# Designing an antibody Fv against a Bacillaceae glyoxalase-family domain

Target, a glyoxalase/fosfomycin resistance/dioxygenase domain-containing protein from Bacillaceae: MRFHHLGLEVFSIDDSLSFYCGYLQFELEQVLLLGGEKIYFLTNGGLRLELVESKEAPNMHICFEVKEFPANLPADKEYHSYENGWESCFFNNGEGQLIELLKRN

Starting antibody Fv, heavy and light variable domains: VH: EVQLVESGGGLVQPGGSLRLSCAASGFTISNYQINWVRQAPGKGLEWVSYIRSRSNSGYYADSVKGRFTISRDNAKNSLYLQMNSLRAEDTAVYYCARASSLPDSEDAGTALEYWGQGTLVTVSS VL: DIVMTQSPLSLPVTPGEPASISCRSSQSLLTIVGITYFDWYLQKPGQSPQLLIYLVSKRASGVPDRFSGSGSGTDFTLKISRVEAEDVGVYYCMQDYTDITFGQGTRLEIK

Structure prediction before any mutation:
Amino acid sequence: MRFHHLGLEVFSIDDSLSFYCGYLQFELEQVLLLGGEKIYFLTNGGLRLELVESKEAPNMHICFEVKEFPANLPADKEYHSYENGWESCFFNNGEGQLIELLKRN
Amino acid sequence: EVQLVESGGGLVQPGGSLRLSCAASGFTISNYQINWVRQAPGKGLEWVSYIRSRSNSGYYADSVKGRFTISRDNAKNSLYLQMNSLRAEDTAVYYCARASSLPDSEDAGTALEYWGQGTLVTVSS
Amino acid sequence: DIVMTQSPLSLPVTPGEPASISCRSSQSLLTIVGITYFDWYLQKPGQSPQLLIYLVSKRASGVPDRFSGSGSGTDFTLKISRVEAEDVGVYYCMQDYTDITFGQGTRLEIK
Repeated sequence: MRFHHLGLEVFSIDDSLSFYCGYLQFELEQVLLLGGEKIYFLTNGGLRLELVESKEAPNMHICFEVKEFPANLPADKEYHSYENGWESCFFNNGEGQLIELLKRN
Repeated sequence: EVQLVESGGGLVQPGGSLRLSCAASGFTISNYQINWVRQAPGKGLEWVSYIRSRSNSGYYADSVKGRFTISRDNAKNSLYLQMNSLRAEDTAVYYCARASSLPDSEDAGTALEYWGQGTLVTVSS
Repeated sequence: DIVMTQSPLSLPVTPGEPASISCRSSQSLLTIVGITYFDWYLQKPGQSPQLLIYLVSKRASGVPDRFSGSGSGTDFTLKISRVEAEDVGVYYCMQDYTDITFGQGTRLEIK
């Protein structure tokens, strides 16, 4: 299990891209369309950010890459599969923190 | 094959409520952002709402915010639009539409590639 | 909200002639990452809308090559090199950078 990214829901994707890329000198790593959502991966010094637009109550999540999903995930878990072969599972860790497990095949 | 079929339209009085359904087939609805788009008779397209693929968050145009609620039922592979406090200006054909999902080798767009046939809502005394 | 303004609103054309439709956004759609989420849709009489052009200039599957899109920033253009009878309908531009907003539509008719 390895760290993959810090997910940031942002109110304005344009303002956030200007801030991280223009001001903090992050570089665009990749733009993906996952389930119809625009996903912006930015990198700086080994840190990977995932930016996704959210117009209400923006949230954050921490994503870890896994080879297989664990069997005993919390009851609020939600699985997703994408056409690029990626699979995700989102759940809360009981401390109000949103966790994603990402399985890339 | 990807298909979207809207239902639940009809005649309703101002101030009334109606629930629209969008049945999806050929894909798993929880994996995609799905939109409601409406078209008043003789008028243009207006975006109404979408629900995110990676959360249950719904977003709304200002004209419907606080009155409409988007939701999905993953077990039924269906999307819903609960419309409350309906007004004459809500009279329209309501479409559900799914964005494209092709793997991104070219910075693929979020274009609305799949549309249902629409369902008519008429708000009239 | 980003307002999308189409011109003309009504476009009568003679079959076989070229046609051009303009769309202007109220703010630049040019991003720091170089992606412009701008589409064209066609709604033929009695039908649901259909995707025509995405990402400014890319034709959707099955769209004839007589359709082409271009533009950047705030100014976008759809061109039809030779109008055919099946091209009749209402054309909508759309942006999806921050919100989804449509232009008011351009009605293309055979005269």

## The site

Every structure, contact and binding outcome on this page comes from a structure prediction model; nothing here has been measured. Antibody residues carry the prefix H: or L:, and unprefixed residues belong to the target. Numbering runs sequentially along each chain shown.

The site mixes nonpolar strand residues (L28, V31, L33, F90, L98) with many acids (E9, E37, E50, E83, E100), around a loop at G35 and G36. In the starting model the heavy chain covers the loop and most of the acids, while the light chain sits over D14, L17 and K38.

## CDR-H2 at the G35 loop

The first mutant is H:S53A/H:D107I/L:Y37W. H:S53 packs on G35 and H-bonds to E37, H80 and the G35 backbone; H:D107 has no steady contact; L:Y37 packs on K38 and H-bonds to Y40. Predicted binding is essentially unchanged, so the starting design stays the reference. H:A53 keeps only the G35 contact, and L:W37 packs on L33 and K38 without the Y40 H-bond. The lost H-bonds may matter little, or another mutation may make up for them.

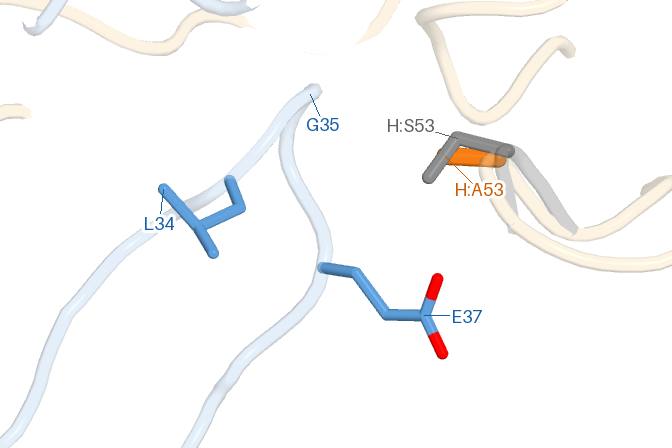
H:S53A near target residues L34, G35 and E37, with the old side chain gray, the new one orange and the target's residues blue. These views use one predicted model apiece and draw its polar contacts as dashes; the text goes by what most predictions agree on, which may be fewer bonds.

The next mutant, H:R52E/H:S53K, also starts from the original design. H:R52 forms salt bridges with E9 and E37, beside the H:S53 contacts described above. The mutant ranks far lower and is dropped. The model no longer settles on a clear placement for either new side chain. A likely reason is charge: glutamate at position 52 would face E9 and E37 with the same sign.

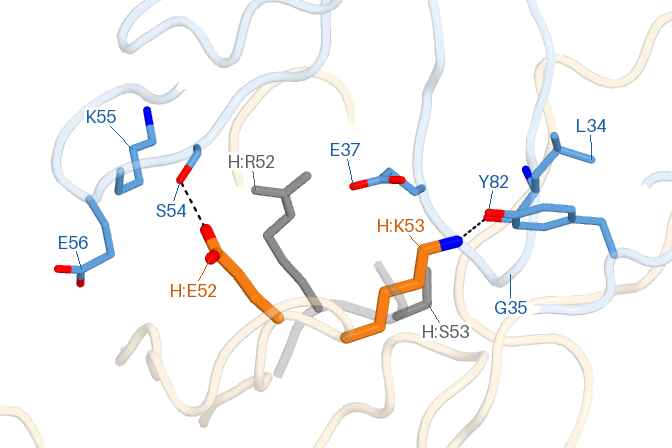
H:R52E and H:S53K near target residues L34, G35, E37, S54, K55, E56 and Y82.

H:S53A returns in the mutant H:S53A/H:P103Y, where H:P103, in CDR-H3, packs on E83 and N84. This one comes out ahead in the prediction and becomes the best design so far, carrying both mutations. H:A53 again keeps only G35, while H:Y103 holds the old packing and adds an H-bond to the E83 backbone. That extra polar contact may contribute, though the pair is not tested separately.

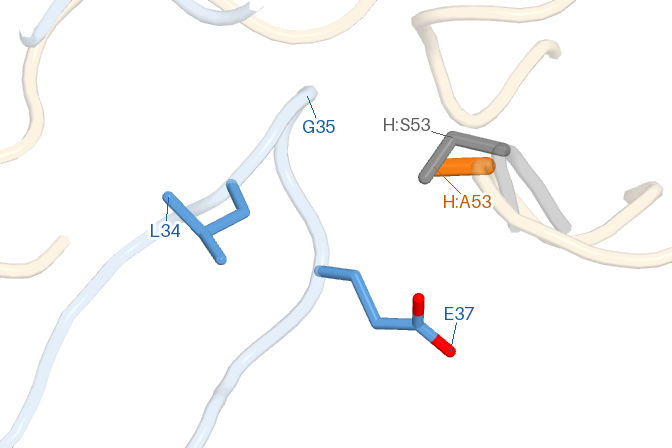
H:S53A near target residues L34, G35 and E37.

## CDR-H3, CDR-L3 and the edge of CDR-H2

The mutant H:G109V/L:Y97T changes one residue in each third CDR. H:G109 lies close to L33 with little contact, and L:Y97 packs on and H-bonds to D14. The mutations are predicted to diminish binding severely, and the best design so far stands. Neither new residue gets a clear placement. Threonine lacks the tyrosine's large ring, which probably costs contact at D14, but the valine could be equally to blame.

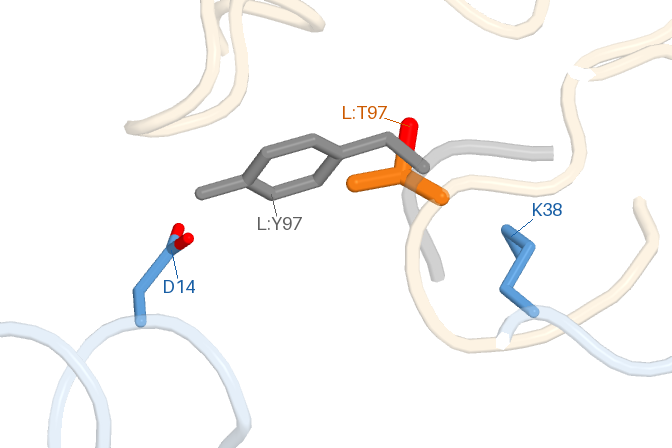
L:Y97T near target residues D14 and K38.

Position 109 changes again in H:S57F/H:G109N. H:S57, late in CDR-H2, makes only slight contact with E56. The mutant ranks lower and is not kept; once more the model gives no clear placement for the new side chains. A nonpolar phenylalanine is probably a poor neighbour for the charged E56, and the asparagine adds bulk where glycine had none.

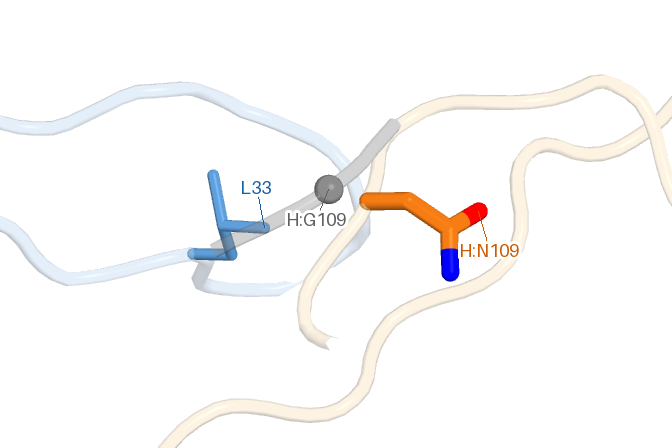
H:G109N near target residue L33.

## CDR-H1 and CDR-H2, from H80 to F90

The mutant H:N31D/H:A53S/H:Y103P restores two starting residues and alters a third. H:N31 packs on and H-bonds to H80 and S81. Predicted binding is reduced, so H:N31, H:A53 and H:Y103 remain. H:D31 keeps the packing and the H-bond to the S81 backbone, but not the other H-bonds. H:S53 regains its H-bonds to E37 and H80, while H:P103 has no steady contact. Losing the tyrosine's contacts is a plausible part of the cost, though three changes are mixed here.

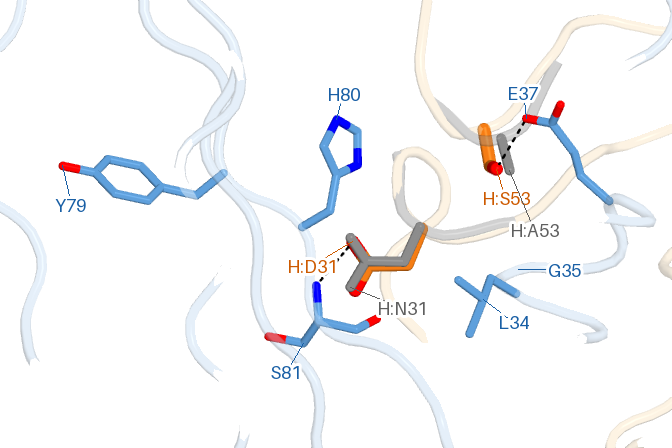
H:N31D and H:A53S near target residues L34, G35, E37, Y79, H80 and S81.

Next comes H:I29V/H:Q33N/H:S55L. H:I29 and H:S55 have no steady contact, and H:Q33 pairs backbone to backbone with G35. The mutant ranks higher, and all three mutations are carried forward. H:N33 keeps the backbone pairing and adds an H-bond to the G36 backbone; H:L55 now packs on F90 and L98. Placing a nonpolar side chain on nonpolar neighbours is a likely help, but its share is not isolated.

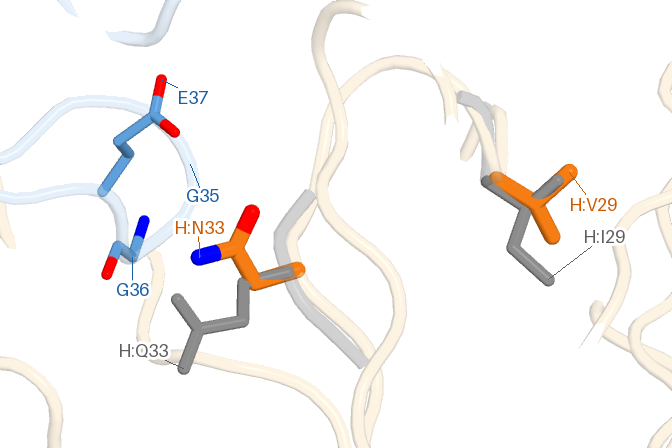
H:I29V and H:Q33N near target residues G35, G36 and E37.

The mutant H:S57R/H:A99L/L:Y37W follows. H:S57 has no steady contact, H:A99 only grazes G35 and G36, and L:Y37 touches K38 and Y40. Together the mutations are predicted to boost binding, and the best design so far takes on all three. H:R57 forms a salt bridge with E9, H:L99 changes little, and L:W37 packs on V31, L33 and K38 while keeping the Y40 H-bond. The new charge pair and the wider tryptophan surface may both help; this mutant cannot separate them.

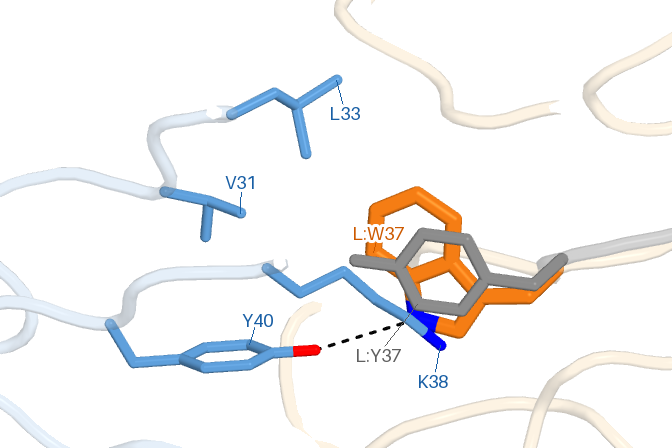
L:Y37W near target residues V31, L33, K38 and Y40.

## The acidic patch and the D14 corner

The mutant H:R52Y/H:R54W swaps two arginines for aromatics. H:R52 bridges E9 and E37; H:R54 bridges E37, E50 and E100 and packs on Y82 and F90. Predicted binding is strongly reduced, and both arginines stay. H:Y52 packs on E37 and V52, and H:W54 on I39, H80 and F90. The rings do find contacts, but they carry no positive charge to answer the glutamates, which is the likely reason.

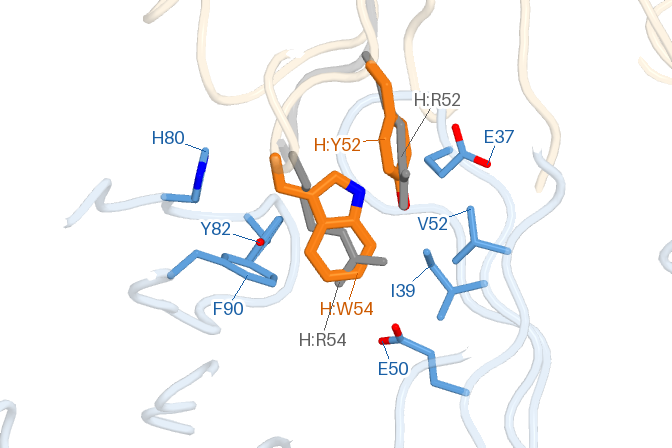
H:R52Y and H:R54W near target residues E37, I39, E50, V52, H80, Y82 and F90.

In H:L55S/H:L99I/L:Y97F, the old residues are H:L55 on F90 and L98, H:L99 near G35 and G36, and L:Y97 on D14. The mutant falls far behind in the prediction, leaving the best design so far as it was. H:S55 has no steady contact, H:I99 packs a little more firmly on the glycines, and L:F97 still packs on D14 but without the H-bond. Lost nonpolar contact at 55 and lost polar contact at 97 both fit the result.

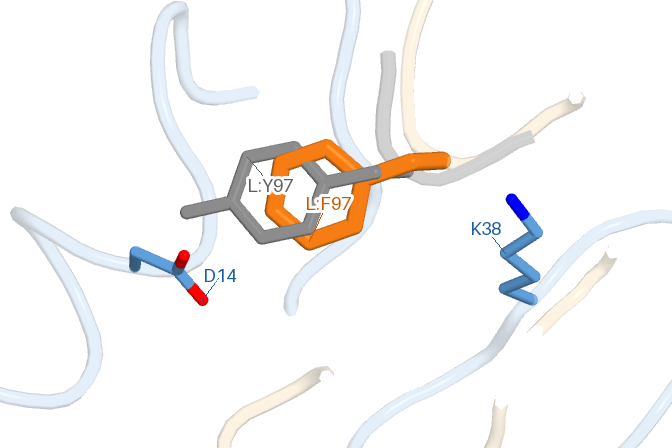
L:Y97F near target residues D14 and K38.

## The L33 to K38 strand and its surroundings

The mutant H:T110M/L:V33I enlarges two side chains. H:T110 packs on L33, G36 and K38, and L:V33 on L28 and Y40. Predicted binding is about the same, so neither mutation is adopted. H:M110 extends its packing to E37, whereas L:I33 loses L28. Small gains and losses may simply cancel.

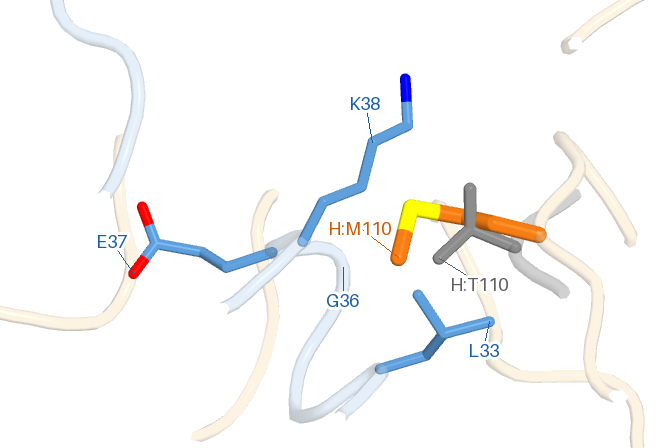
H:T110M near target residues L33, G36, E37 and K38.

Position 52 comes up again in H:R52H/H:L55W/H:S100D, where H:S100 makes only slight contact with G36. The mutant ranks lower and is set aside. H:H52 H-bonds to E37 but loses E9 and both salt bridges; H:W55 spreads over E9, V52, F90 and L98; H:D100 changes little. The tryptophan's wider contact apparently does not make up for the weakened charge pairing.

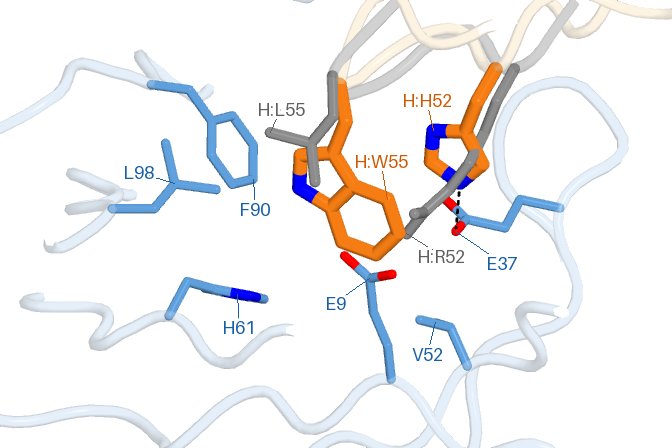
H:R52H and H:L55W near target residues E9, E37, V52, H61, F90 and L98.

Four residues change in H:S101D/H:A108P/L:I32L/L:T98S. H:S101 H-bonds to E83 and to the backbone of L33, G35 and G36; H:A108 packs on L33; L:I32 sits on D14, L17 and S18; L:T98 H-bonds to E53 and K55. The mutant comes out ahead and becomes the best design so far, with all four mutations. H:D101 keeps its H-bonds to the G35 and G36 backbone but lies near E83, a like charge. H:P108 adds V31, L:L32 keeps D14 and L17, and L:S98 keeps only K55. The contacts explain the gain only in part.

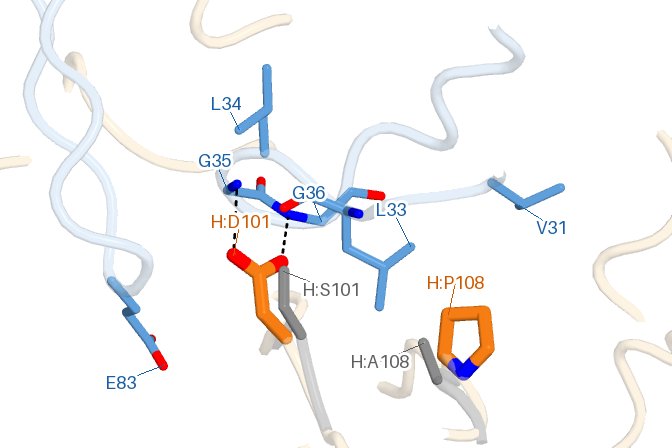
H:S101D and H:A108P near target residues V31, L33, L34, G35, G36 and E83.

## CDR-H2 and the rim

The mutant H:R57S/L:S98T reverses two earlier mutations. H:R57 bridges E9 and H-bonds to the A57 backbone; L:S98 H-bonds to K55. Predicted binding is practically unchanged, and the best design so far keeps H:R57 and L:S98. H:S57 has no steady contact, while L:T98 reaches both E53 and K55. The arginine's contacts may be worth little, or the threonine may compensate.

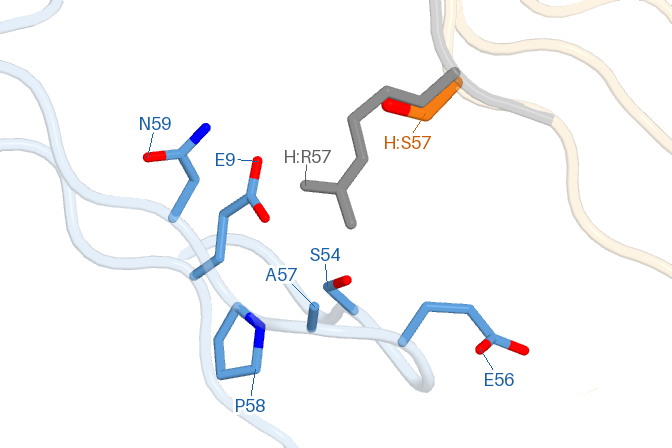
H:R57S near target residues E9, S54, E56, A57, P58 and N59.

In H:R54Y/H:L55M/H:Y103W, the outgoing residues are H:R54, bridging E37 and E50; H:L55, on F90 and L98; and H:Y103, H-bonded to the L33 backbone. The mutations are predicted to diminish binding and are not kept. H:Y54 packs on H80 and F90, H:M55 trades F90 for N59, and H:W103 packs on L32 and L33 without the H-bond. Loss of the positive charge at 54 is a likely contributor.

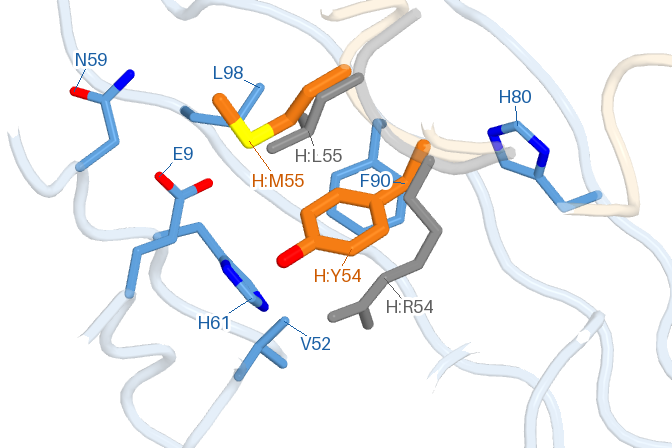
H:R54Y and H:L55M near target residues E9, V52, N59, H61, H80, F90 and L98.

The mutant H:A53S/H:L102G/L:T31G/L:S98H touches both chains. H:A53, H:L102 and L:T31 make only slight contacts, near H80, L33 and D14 respectively, and L:S98 H-bonds to K55. It ranks far lower and is dropped. H:S53 gains an H-bond to H80, H:G102 still only grazes the target, L:G31 loses its contact, and L:H98 exchanges K55 for E53. These shifts do not account for so large a drop; added loop flexibility from two glycines is one possibility.

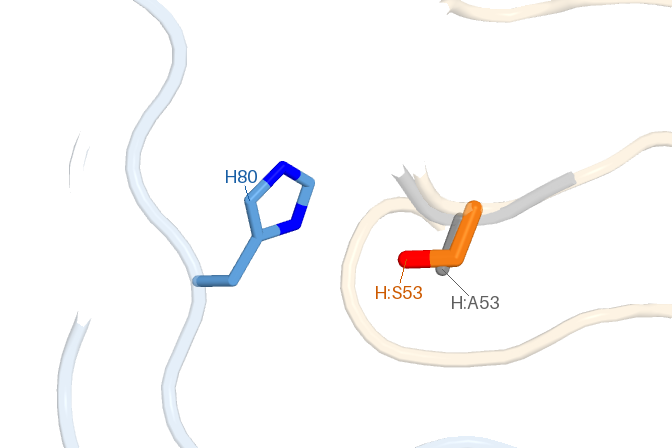
H:A53S near target residue H80.

The mutant H:N33G/H:R54Q/H:P108L alters three contact positions: H:N33 pairs with the G35 backbone, H:R54 bridges E37 and E50, and H:P108 packs on V31 and L33. It ranks lower, leaving the best design so far in place. H:G33 and H:L108 keep those contacts, while H:Q54 H-bonds to Y82 and packs on Y82 and F90. Neutral glutamine cannot form the salt bridges, the clearest likely cause.

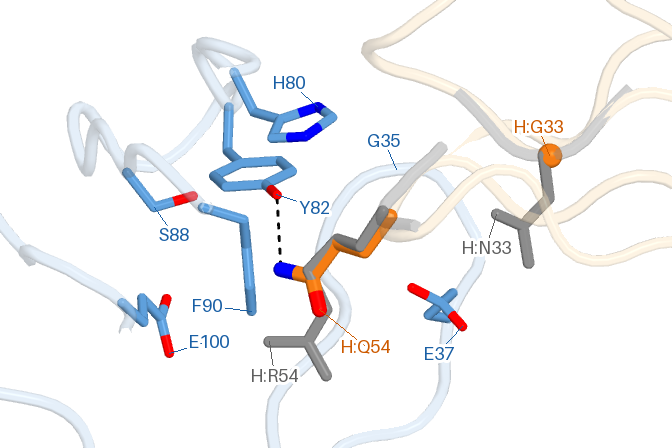
H:N33G and H:R54Q near target residues G35, E37, H80, Y82, S88, F90 and E100.

## The overall best design

The overall best is the mutant that brought in H:S101D/H:A108P/L:I32L/L:T98S on top of the earlier gains. It ranks far above the starting design in the prediction.

Final antibody Fv, heavy and light variable domains: VH: EVQLVESGGGLVQPGGSLRLSCAASGFTVSNYNINWVRQAPGKGLEWVSYIRARLNRGYYADSVKGRFTISRDNAKNSLYLQMNSLRAEDTAVYYCARLSDLYDSEDPGTALEYWGQGTLVTVSS VL: DIVMTQSPLSLPVTPGEPASISCRSSQSLLTLVGITWFDWYLQKPGQSPQLLIYLVSKRASGVPDRFSGSGSGTDFTLKISRVEAEDVGVYYCMQDYSDITFGQGTRLEIK

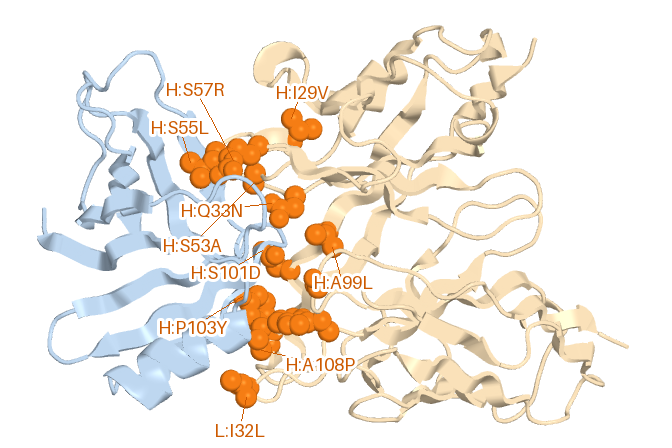
The whole final complex, with the target pale blue, the binder pale orange and the side chains that differ from the start shown as orange spheres.

## What this target wants from a binder

The predictions favor positive charge over the acidic patch. H:R52 faces E9 and E37, and H:R54 faces E37 and E50; every replacement tried at either position, whether acidic, aromatic or neutral polar, sits in a mutant that falls behind. Those mutants all carry other mutations too, so the pattern is strong but not isolated.

Beside the patch, F90 and L98 favor a medium-sized nonpolar side chain: H:L55 outlasts serine, methionine and tryptophan. At D14, L:Y97 both packs and H-bonds, and neither threonine nor phenylalanine keeps pace. H:Y103 likewise outlasts proline and tryptophan, and a small residue suits H:53, where alanine is in the best design. L:W37 offers broad packing along V31 and K38, though its own contribution is unproven.

Some positions look forgiving: H:R57 and L:S98 can revert together, and H:T110 and L:V33 can grow together, with little predicted change. The things to avoid are an acid at H:52, loss of charge at H:54, and side chains at H:109, where both mutants that replace the glycine fare worse. An acid is not excluded everywhere, since H:D101 sits near E83 in the best design, for reasons its contacts leave open.